# Shaping an antibody against a Dictyostelium lipid transfer protein

A lone glutamate sits in a loop of prolines and alanines, beside strands rich in hydrophobic side chains, on putative phosphatidylglycerol/phosphatidylinositol transfer protein 2 from Dictyostelium discoideum. This protein is our target, and the binder is an antibody Fv. All structures and outcomes here are computed rather than measured, and real binding may differ.

Target sequence: DIWSNCGPNEKFKITSVSIVPDPPVKGKLITISGSGVLGENLTSGQVAILVKFGLITLINEKKDICTLPGSPYKCPIKEGEYSHTINFTIPEAAPNGKYTGHVSVTDQESSEIACIDVTLTL

Starting Fv: VH: QVQLVQSGAEVKKPGASVKVSCKASGYTFTDYYMHWVRQAPGQGLEWMGRIYPNDGDTKYAPRLQDRVTMTRDTSTSTVYMELSSLRSEDTAVYYCARSDDPPLDYWGQGTTVTVSS VL: DVVMTQSPLSLPVTLGQPASISCKSSQSLYNPFELLRKNWFQQRPGQSPRRLIYWGMQRDSGVPDRFSGSGSGTDFTLKISRVEAEDVGVYYCMQSFEYPYTFGQGTRLEIK

Predicted structure:
């Protein structure tokens, strides 16, 4: 698997992750589907995203989960089951090599409720 | 030691064609792209196109695509760039440069082409 | 075509002092991979260009550590921490994200 848990994820339990195609192919649409169970109401929070190519930082962002562009989820997000699908394409121009990703989600108490590591070699 | 050795200077009249060669040594010729970049007197660099010597596949700058042809001879490890219908603004130094990922790592010595009436 | 705009175009520098050259691309696809296709070249007087920096910040083999690259989005920068006499020449940024590859106008570095 190209993804793994990096934390206890006590308040958001990830139940499935699907990545199509697997492995991802540059220039082709990549569909990532995930599902999980949110164990609390989420009134505010942040998503921290870090993406690297080797030692080079490509993305280092922190975003408000309640105002994410394109998200159908509006705060307060009630506890329960959730699934979501995202689509994107890695450009052909991306160099071959090892890419790493780290995604951390925190809630209104700044508690980490999800942590995901990704490793992809193109 | 990678080496790219280009043919000598050329003087041409408008409307003629020029063919510049670039002989590669010190590496596996068919494993790397070869690009051409030109530089008019006192000016910057302009990418002209590239060829993949393995299969002869080419891409050309849109501005030049009707006039430029790139070919290769794998038996002599040589790439050729031919520019037709020459104009005075084609006066420049023409460079070949080897490329992979990352691009344009070794450059030839340059070939001066002068187009004058 | 992607237009690469360098600043300054002329850069007189005192020996031993730092120098900084900026480059901005006209096109952004809001794509984090674009940085990895930013390159810097040096052309000393009478010589062919030489690659200095690739992947936005990686020094090529044999390039002194006083040269460094950085950037984000459409903006990227070449820095020389202490200019030496051998650094005289013209510096070009280039994008290799899409064909045609395009260069900045060049920055002429001179010792004043």
């Amino acid at each position: 698997d190209i993804w793994s848990n990096c934390g206890p994820n006590e308040k958001f339990k990830i139940t499935s992750v699907s990545i199509v195609p697997d492995p991802p192919v540059k220039g082709k649409l990549i569909t990532i589907s995930g599902s999980g169970v949110l164990g609390e109401n989420l009134t505010s929070g942040q998503v921290a995203i870090l993406v690297k190519f080797g030692l080079i930082t490509l993305i280092n962002e922190k975003k408000d989960i309640c105002t994410l562009p394109g998200s159908p989820y509006k705060c307060p997000i009630k506890e329960g089951e959730y699934s979501h699908t995202i689509n994107f394409t890695i450009p052909e121009a991306a160099p071959n090599g090892k890419y790493t990703g780290h995604v951390s989600v925190t809630d209104q108490e700044s508690s980490e409720i999800a942590c995901i590591d990704v490793t992809l070699t193109l | 030691q990678v080496q790219l050795v280009q043919s000598g200077a050329e003087v041409k009249k408008p409307g003629a064609s020029v063919k510049v060669s670039c002989k590669a040594s010190g590496y596996t010729f068919t494993d790397y792209y070869m690009h051409w970049v030109r530089q008019a007197p006192g000016q910057g660099l302009e990418w002209m196109g590239r060829i993949y010597p393995n299969d002869g596949d080419t891409k050309y700058a849109p501005r030049l695509q009707d006039r430029v042809t790139m070919t290769r001879d794998t038996s002599t490890s040589t790439v050729y760039m031919e520019l037709s219908s020459l104009r005075s603004e084609d006066t420049a130094v023409y460079y070949c440069a080897r490329s992979d990922d990352p691009p344009l790592d070794y450059w030839g010595q340059g070939t001066t082409v002068t187009v004058s009436s | 075509d992607v237009v690469m705009t360098q600043s300054p175009l002329s850069l007189p520098v005192t020996l031993g002092q730092p120098a900084s050259i900026s480059c901005k691309s006209s096109q952004s696809l809001y794509n984090p991979f674009e940085l990895l296709r930013k390159n810097w070249f040096q052309q000393r007087p009478g010589q062919s260009p030489r690659r200095l920096i690739y992947w936005g910040m990686q020094r090529d083999s044999g390039v002194p550590d006083r040269f460094s690259g950085s950037g984000s989005g459409t903006d990227f920068t070449l820095k020389i921490s202490r200019v030496e006499a051998e650094d005289v020449g013209v510096y070009y940024c280039m994008q290799s994200f899409e064909y045609p590859y395009t260069f900045g106008q060049g920055t002429r570095l001179e010792i004043k």

Numbering runs sequentially along each chain, not by an antibody scheme. Each variant is built on and compared with the baseline, the best design so far. The first baseline is the starting Fv, which has no reliably predicted position on the target.

## Variant 1

Heavy-chain Y33K/D101N with light-chain L35K/R37L is predicted to boost binding greatly, and becomes the baseline. The Fv now settles over the glutamate's loop. In CDR-L1, Leu37 packs against target Pro91 and Ala93, while Lys35 grazes target Leu58. Heavy-chain Lys33 lies against target Glu92, and heavy-chain Asn101 skims target Lys26 and the stretch from Ala93 to Asn96.

Leucine plausibly suits a proline and alanine surface better than arginine, whose charge is costly to bury, and lysine complements the glutamate. This variant alone cannot divide the credit among the four swaps.

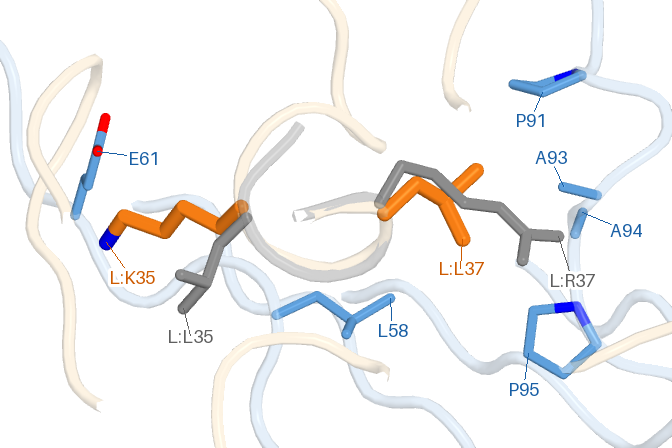
Light-chain R37L/L35K near target Leu58, Pro91 and Ala93, with the old binder laid onto the new pose, old side chains gray, new ones orange and target residues blue. The close-ups each come from a single predicted structure, whose polar contacts are dashed; the text counts only contacts that most of the models share.

## Variant 2

Light-chain N31D probably diminishes predicted binding and is dropped. Asn31 only brushes target Phe88, whereas the aspartate rests on target Ile59 and comes close to target Glu61. Repulsion between the carboxylates may outweigh gains elsewhere, including a hydrogen bond from heavy-chain Asn101 to the backbone of target Ala94.

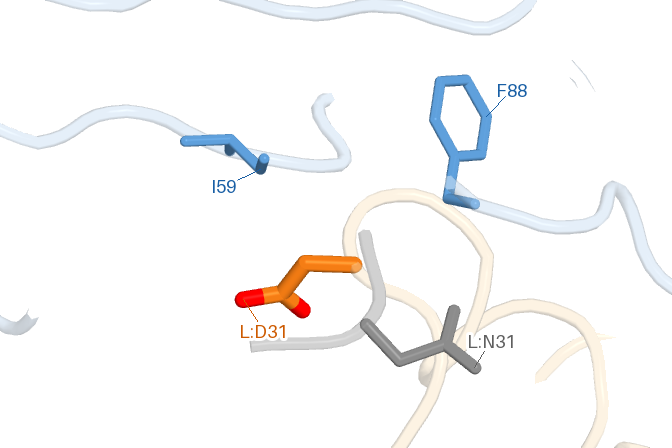
Light-chain N31D beside target Ile59 and Phe88.

## Variant 3

With light-chain M57I, predicted binding is essentially unchanged, so the baseline stays. This CDR-L2 isoleucine packs against target Ile56, which the methionine hardly reaches. Heavy-chain Lys33 meanwhile loses its packing against target Glu92, so gains and losses may cancel.

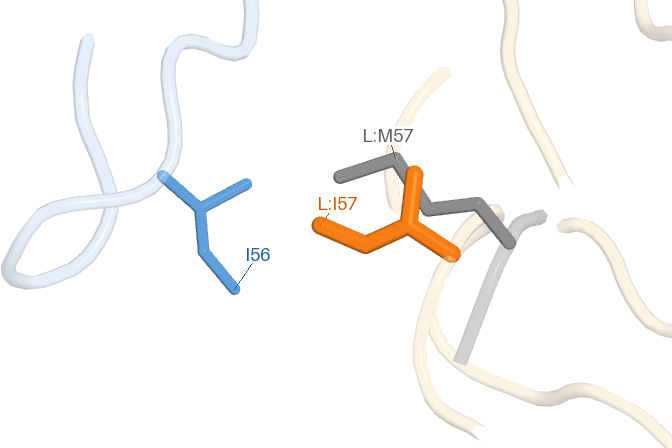
Light-chain M57I beside target Ile56.

## Variant 4

The single reversion light-chain L37R is predicted to destabilize the complex severely. The leucine's contacts with target Pro91 and Ala93 go, and the Fv can no longer be placed with confidence. This isolates one swap from the first variant and shows that the baseline depends on Leu37, likely because a long, charged side chain fits poorly against that nonpolar patch.

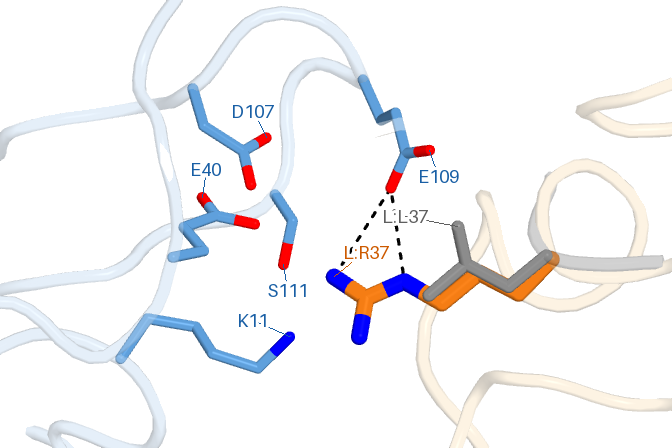
Light-chain L37R, with the old binder laid onto the new pose and target Lys11, Glu40, Asp107, Glu109 and Ser111 drawn.

## Variant 5

Light-chain Y30F/N31P/Q58K/Y99F leaves predicted stability about where it is and is not kept. Removing the hydroxyls at light-chain positions 30 and 99 costs hydrogen bonds to target Lys63 and Glu92, though Phe99 still lies against the glutamate. Light-chain Phe30 takes over target Phe88 from its neighbours Pro32 and Phe33, and light-chain Lys35 gains a hydrogen bond to the backbone of target Thr57. The new proline just reaches target Ile59, and the new lysine finds no lasting partner. It looks like an even trade.

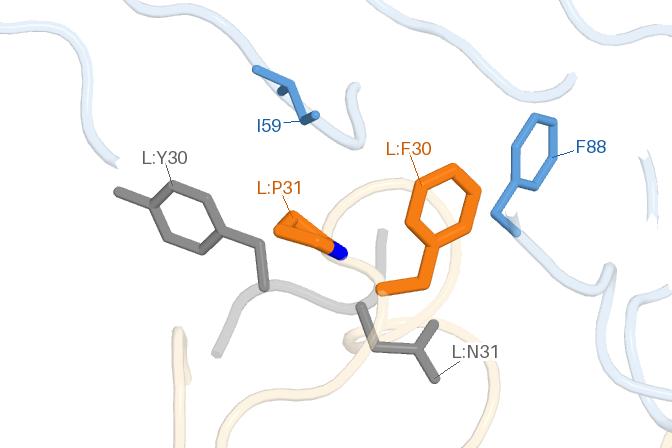
Light-chain Y30F/N31P near target Ile59 and Phe88, with the old binder laid onto the new pose.

## Variant 6

Combining heavy-chain N54D/N101D with light-chain N31Q/K35L is predicted to diminish binding. Locally, heavy-chain Asp101 looks attractive, replacing the asparagine's glancing contacts with a salt bridge to target Lys26 and hydrogen bonds to target Asn96. Light-chain Gln31 also packs more closely against target Phe88.

However, light-chain Leu35 only grazes target Ile56 and Thr57, heavy-chain position 54 stays out of contact, and heavy-chain Lys33 slips off target Glu92. The contacts do not clearly explain the decline, and the baseline is retained.

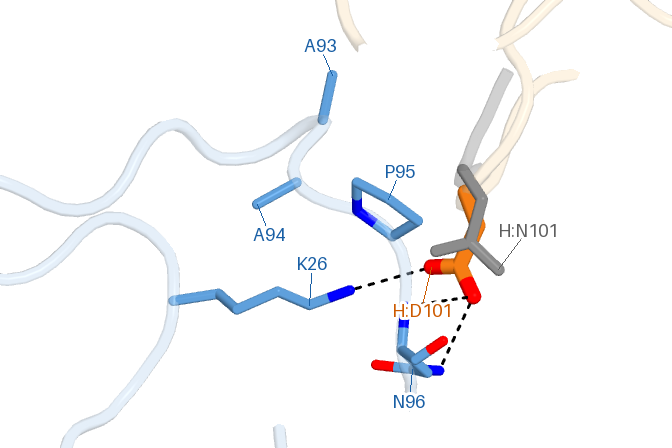
Heavy-chain N101D with target Lys26 and Ala93 through Asn96.

## Variant 7

Heavy-chain K33Y plus light-chain K35L/L37R/F97L is predicted to diminish binding sharply. No dependable arrangement remains to replace heavy-chain Lys33 on target Glu92 or light-chain Leu37 on target Pro91 and Ala93. Since L37R does similar damage alone, it could account for the result, which says little about the other swaps.

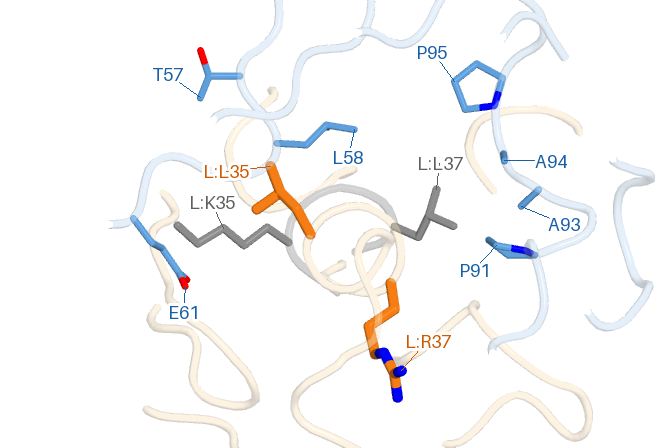
Light-chain L37R/K35L with target residues including Thr57, Leu58, Pro91 and Ala93.

## Variant 8

For heavy-chain K33E/N101Q with light-chain Y30E/L37Y, the prediction is a strongly destabilized complex. The Fv has no trustworthy placement, so we can reason only from the baseline. Heavy-chain Glu33 would face the like charge of target Glu92, and light-chain Tyr37 may be too bulky for the leucine's spot on target Pro91 and Ala93. Neither idea is tested separately.

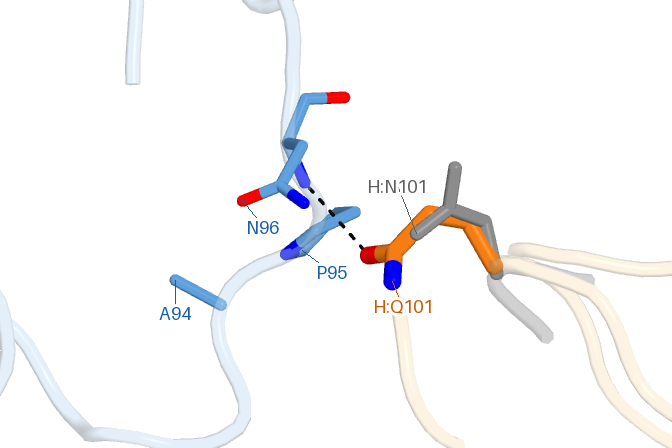
Heavy-chain N101Q near target Ala94, Pro95 and Asn96, with the old binder laid onto the new pose.

## Variant 9

Heavy-chain K33H with light-chain P32W/L36F/Y99S is predicted to destabilize the complex greatly. The larger light-chain aromatics do reach further: Trp32 adds target Val51 to Ile59 and Phe88, and Phe36 adds target Phe53 and Tyr99 to Leu58 and Pro95.

But the hold on the target loop loosens. Heavy-chain His33 scarcely meets target Glu92, light-chain Ser99 loses the tyrosine's packing and hydrogen bond there, and light-chain Leu37 leaves target Ala93. Extra hydrophobic contact on the strands apparently cannot make up for this.

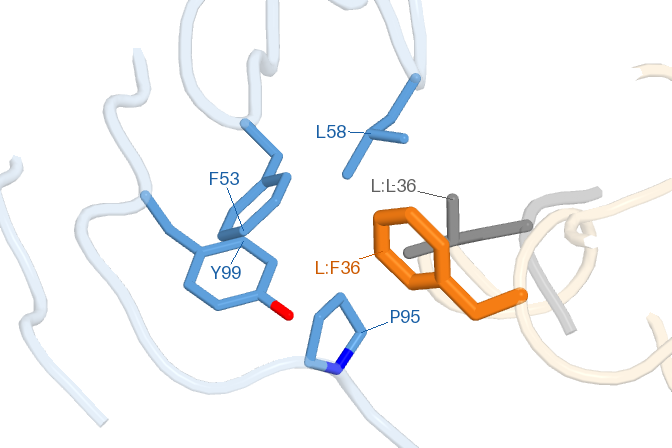
Light-chain L36F among target Phe53, Leu58, Pro95 and Tyr99.

## Variant 10

Heavy-chain Y52K/N101D with light-chain M57I/F97L makes no appreciable difference to predicted binding, and the baseline stands. Heavy-chain Lys52 forms a salt bridge with target Glu92, where the tyrosine has no consistent contact, and heavy-chain Asp101 hydrogen-bonds to the backbone of target Asn96. On the light chain, Leu97 settles against target Pro91, Ile57 is unengaged, and Phe33 leaves target Phe88. The new polar contacts may only repay the cost of shedding water.

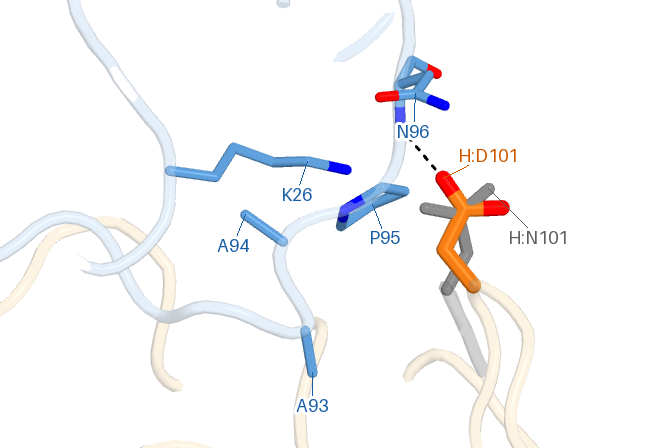
Heavy-chain N101D alongside target Lys26, Pro95 and Asn96.

## Variant 11

Heavy-chain K33Y/N101D with light-chain Y30E/L37R is predicted to diminish binding and is set aside. The Fv docks differently. Heavy-chain Tyr33 and Asp101 now lie against target Leu29, light-chain Glu30 brushes target Pro69 and Gly70, and both Asp101 and light-chain Arg37 hydrogen-bond to target Thr89. Arginine thus finds a polar partner in another orientation, consistent with its being unwelcome on target Pro91 and Ala93.

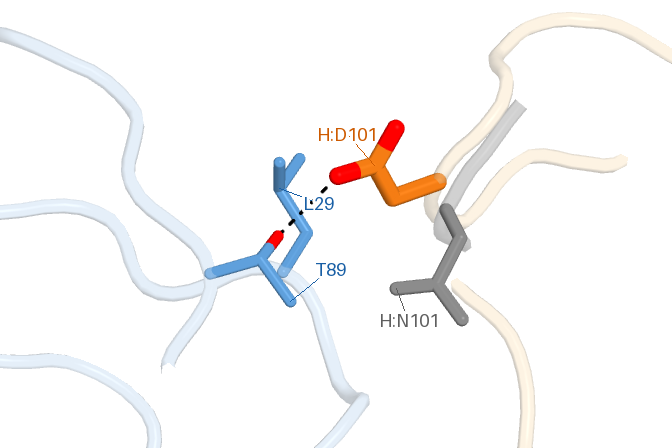
Heavy-chain N101D near target Leu29 and Thr89, with the old binder laid onto the new pose.

## Variant 12

On its own, light-chain Y30F is predicted to be about neutral and is not adopted. The ring trades a hydrogen bond to target Lys63 for packing against target Ile49, suggesting that the hydroxyl is dispensable. Elsewhere, light-chain Lys35 picks up the backbone of target Thr57 while heavy-chain Lys33 loses its packing against target Glu92.

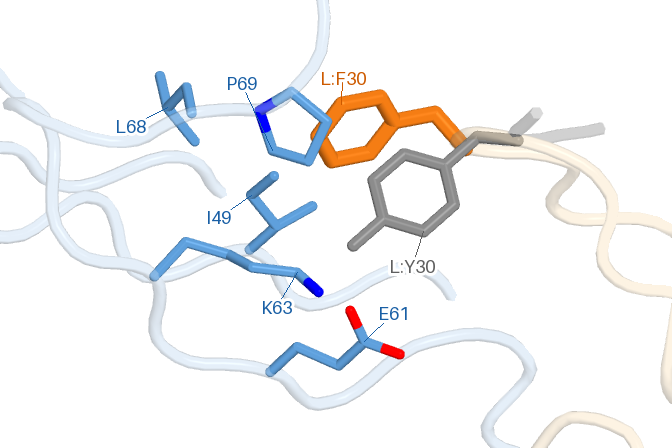
Light-chain Y30F with target Ile49, Glu61, Lys63, Leu68 and Pro69.

## Variant 13

Light-chain N31P/Q58K/S96L/Y99F is predicted to stabilize the complex, and all four swaps enter the baseline. Their own contacts are modest. Pro31 gives up the asparagine's faint contact with target Phe88, Lys58 grazes target Ile56, Leu96 brushes target Ala93 much as the serine does, and Phe99 stays against target Glu92 without the hydrogen bond.

Around them, light-chain Tyr30 moves onto target Thr89 and Pro91, light-chain Lys35 bonds to the backbone of target Thr57, and heavy-chain Asp57 no longer sits close to target Glu92. Variant 5 shares three of these swaps without benefit, which points toward Leu96, perhaps as a better neighbour for the nonpolar loop. That variant also carries Y30F, however, so the comparison is not clean.

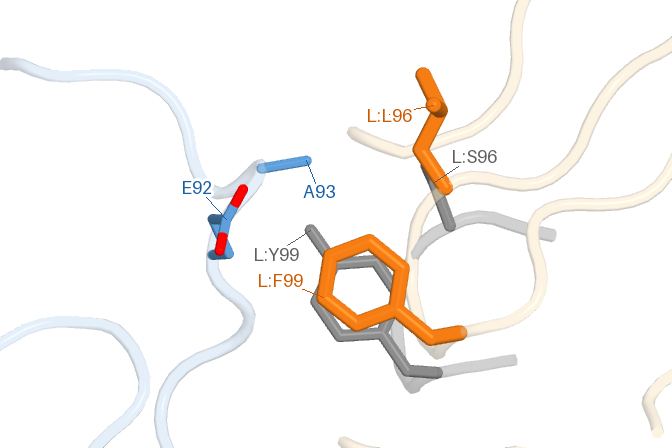
Light-chain Y99F/S96L beside target Glu92 and Ala93.

## Variant 14

Heavy-chain P102T is predicted to boost binding slightly and is carried forward. Neither residue makes lasting contact with the target, but light-chain Leu96 now packs properly against target Ala93. The effect is presumably indirect, with the loss of proline letting CDR-H3 and its neighbours settle.

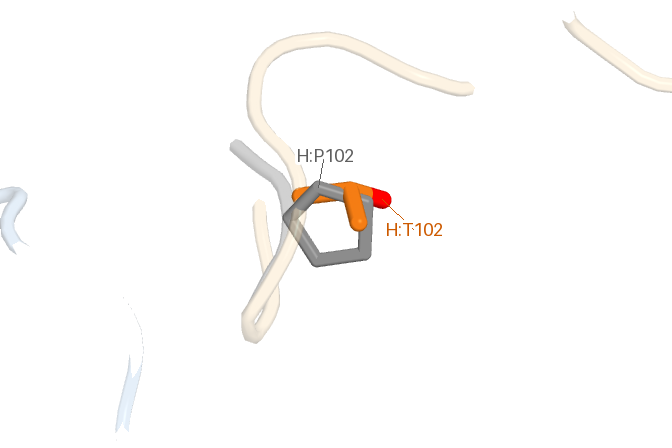
Heavy-chain P102T, with no target residue near enough to draw.

## Variant 15

Light-chain Y30F, made on the updated baseline, again leaves predicted binding much the same, so tyrosine stays. The ring shifts from target Thr89 and Pro91 to Phe88, while light-chain Pro31 and Met57 gain packing against target Ile59 and Ile56, respectively. An aromatic here seems to have several comparable resting places.

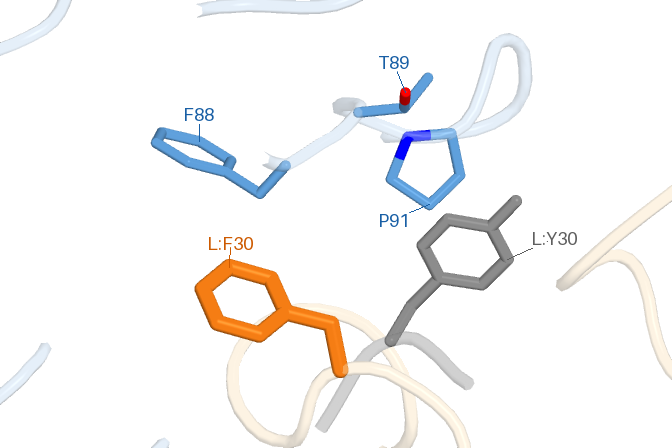
Light-chain Y30F with target Phe88, Thr89 and Pro91.

## Variant 16

Heavy-chain Y52K/P53A with light-chain Y30F/M57I has little effect on predicted stability and is not kept. On the heavy chain, Lys52 only just reaches target Glu92, and position 53 remains out of contact. On the light chain, Phe30 again moves to target Phe88 and Ile57 gains packing against target Ile56, both contacts seen earlier without a net gain.

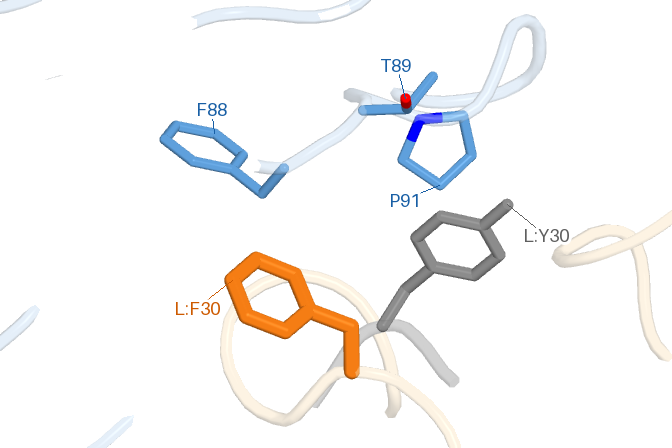
Light-chain Y30F shown against target Phe88, Thr89 and Pro91.

## The final design and what the target wants

The best design is variant 14, carrying heavy-chain Y33K/D101N/P102T and light-chain N31P/L35K/R37L/Q58K/S96L/Y99F. Together these are predicted to boost binding greatly over the start, with moderate confidence in the modelled interface.

Final Fv: VH: QVQLVQSGAEVKKPGASVKVSCKASGYTFTDYKMHWVRQAPGQGLEWMGRIYPNDGDTKYAPRLQDRVTMTRDTSTSTVYMELSSLRSEDTAVYYCARSDNTPLDYWGQGTTVTVSS VL: DVVMTQSPLSLPVTLGQPASISCKSSQSLYPPFEKLLKNWFQQRPGQSPRRLIYWGMKRDSGVPDRFSGSGSGTDFTLKISRVEAEDVGVYYCMQLFEFPYTFGQGTRLEIK

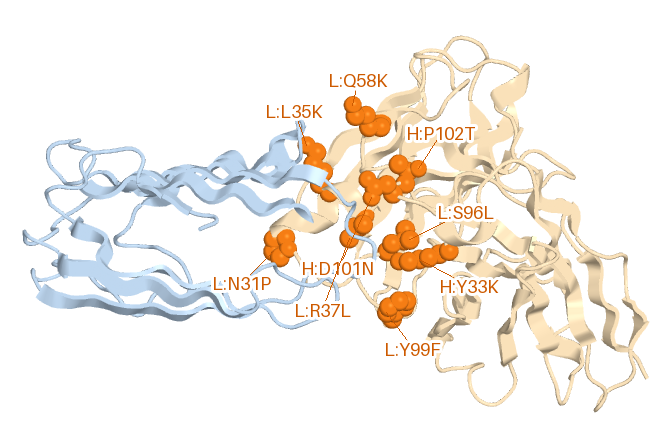
The whole final complex, with the target pale blue, the binder pale orange and side chains that differ from the start as orange spheres.

The predictions favor a nonpolar cradle for the target loop from Pro91 to Pro95. The clearest preference is for leucine at light-chain position 37, against target Pro91, Ala93 and Ala94, with light-chain Leu96 also on Ala93. Light-chain Phe33, Leu36 and Trp55 extend this surface across the loop and onto the strands, reaching target Tyr99, Leu58 and Phe53. Either tyrosine or phenylalanine serves at light-chain position 30.

Around target Glu92, the favored design supplies positive charge and a ring: heavy-chain Lys33 and Arg50 form salt bridges while light-chain Phe99 packs alongside. Heavy-chain Asn101 and light-chain Lys35 add hydrogen bonds to the target backbone at Asn96 and Thr57, though their separate contributions are untested.

The predictions argue strongly against arginine at light-chain position 37 and probably against aspartate at light-chain position 31, near target Glu61. Combinations that replace heavy-chain Lys33 all fare poorly. Extra bulk or an added salt bridge does not guarantee better predicted binding, so the safer course is to preserve the fit around the glutamate's loop.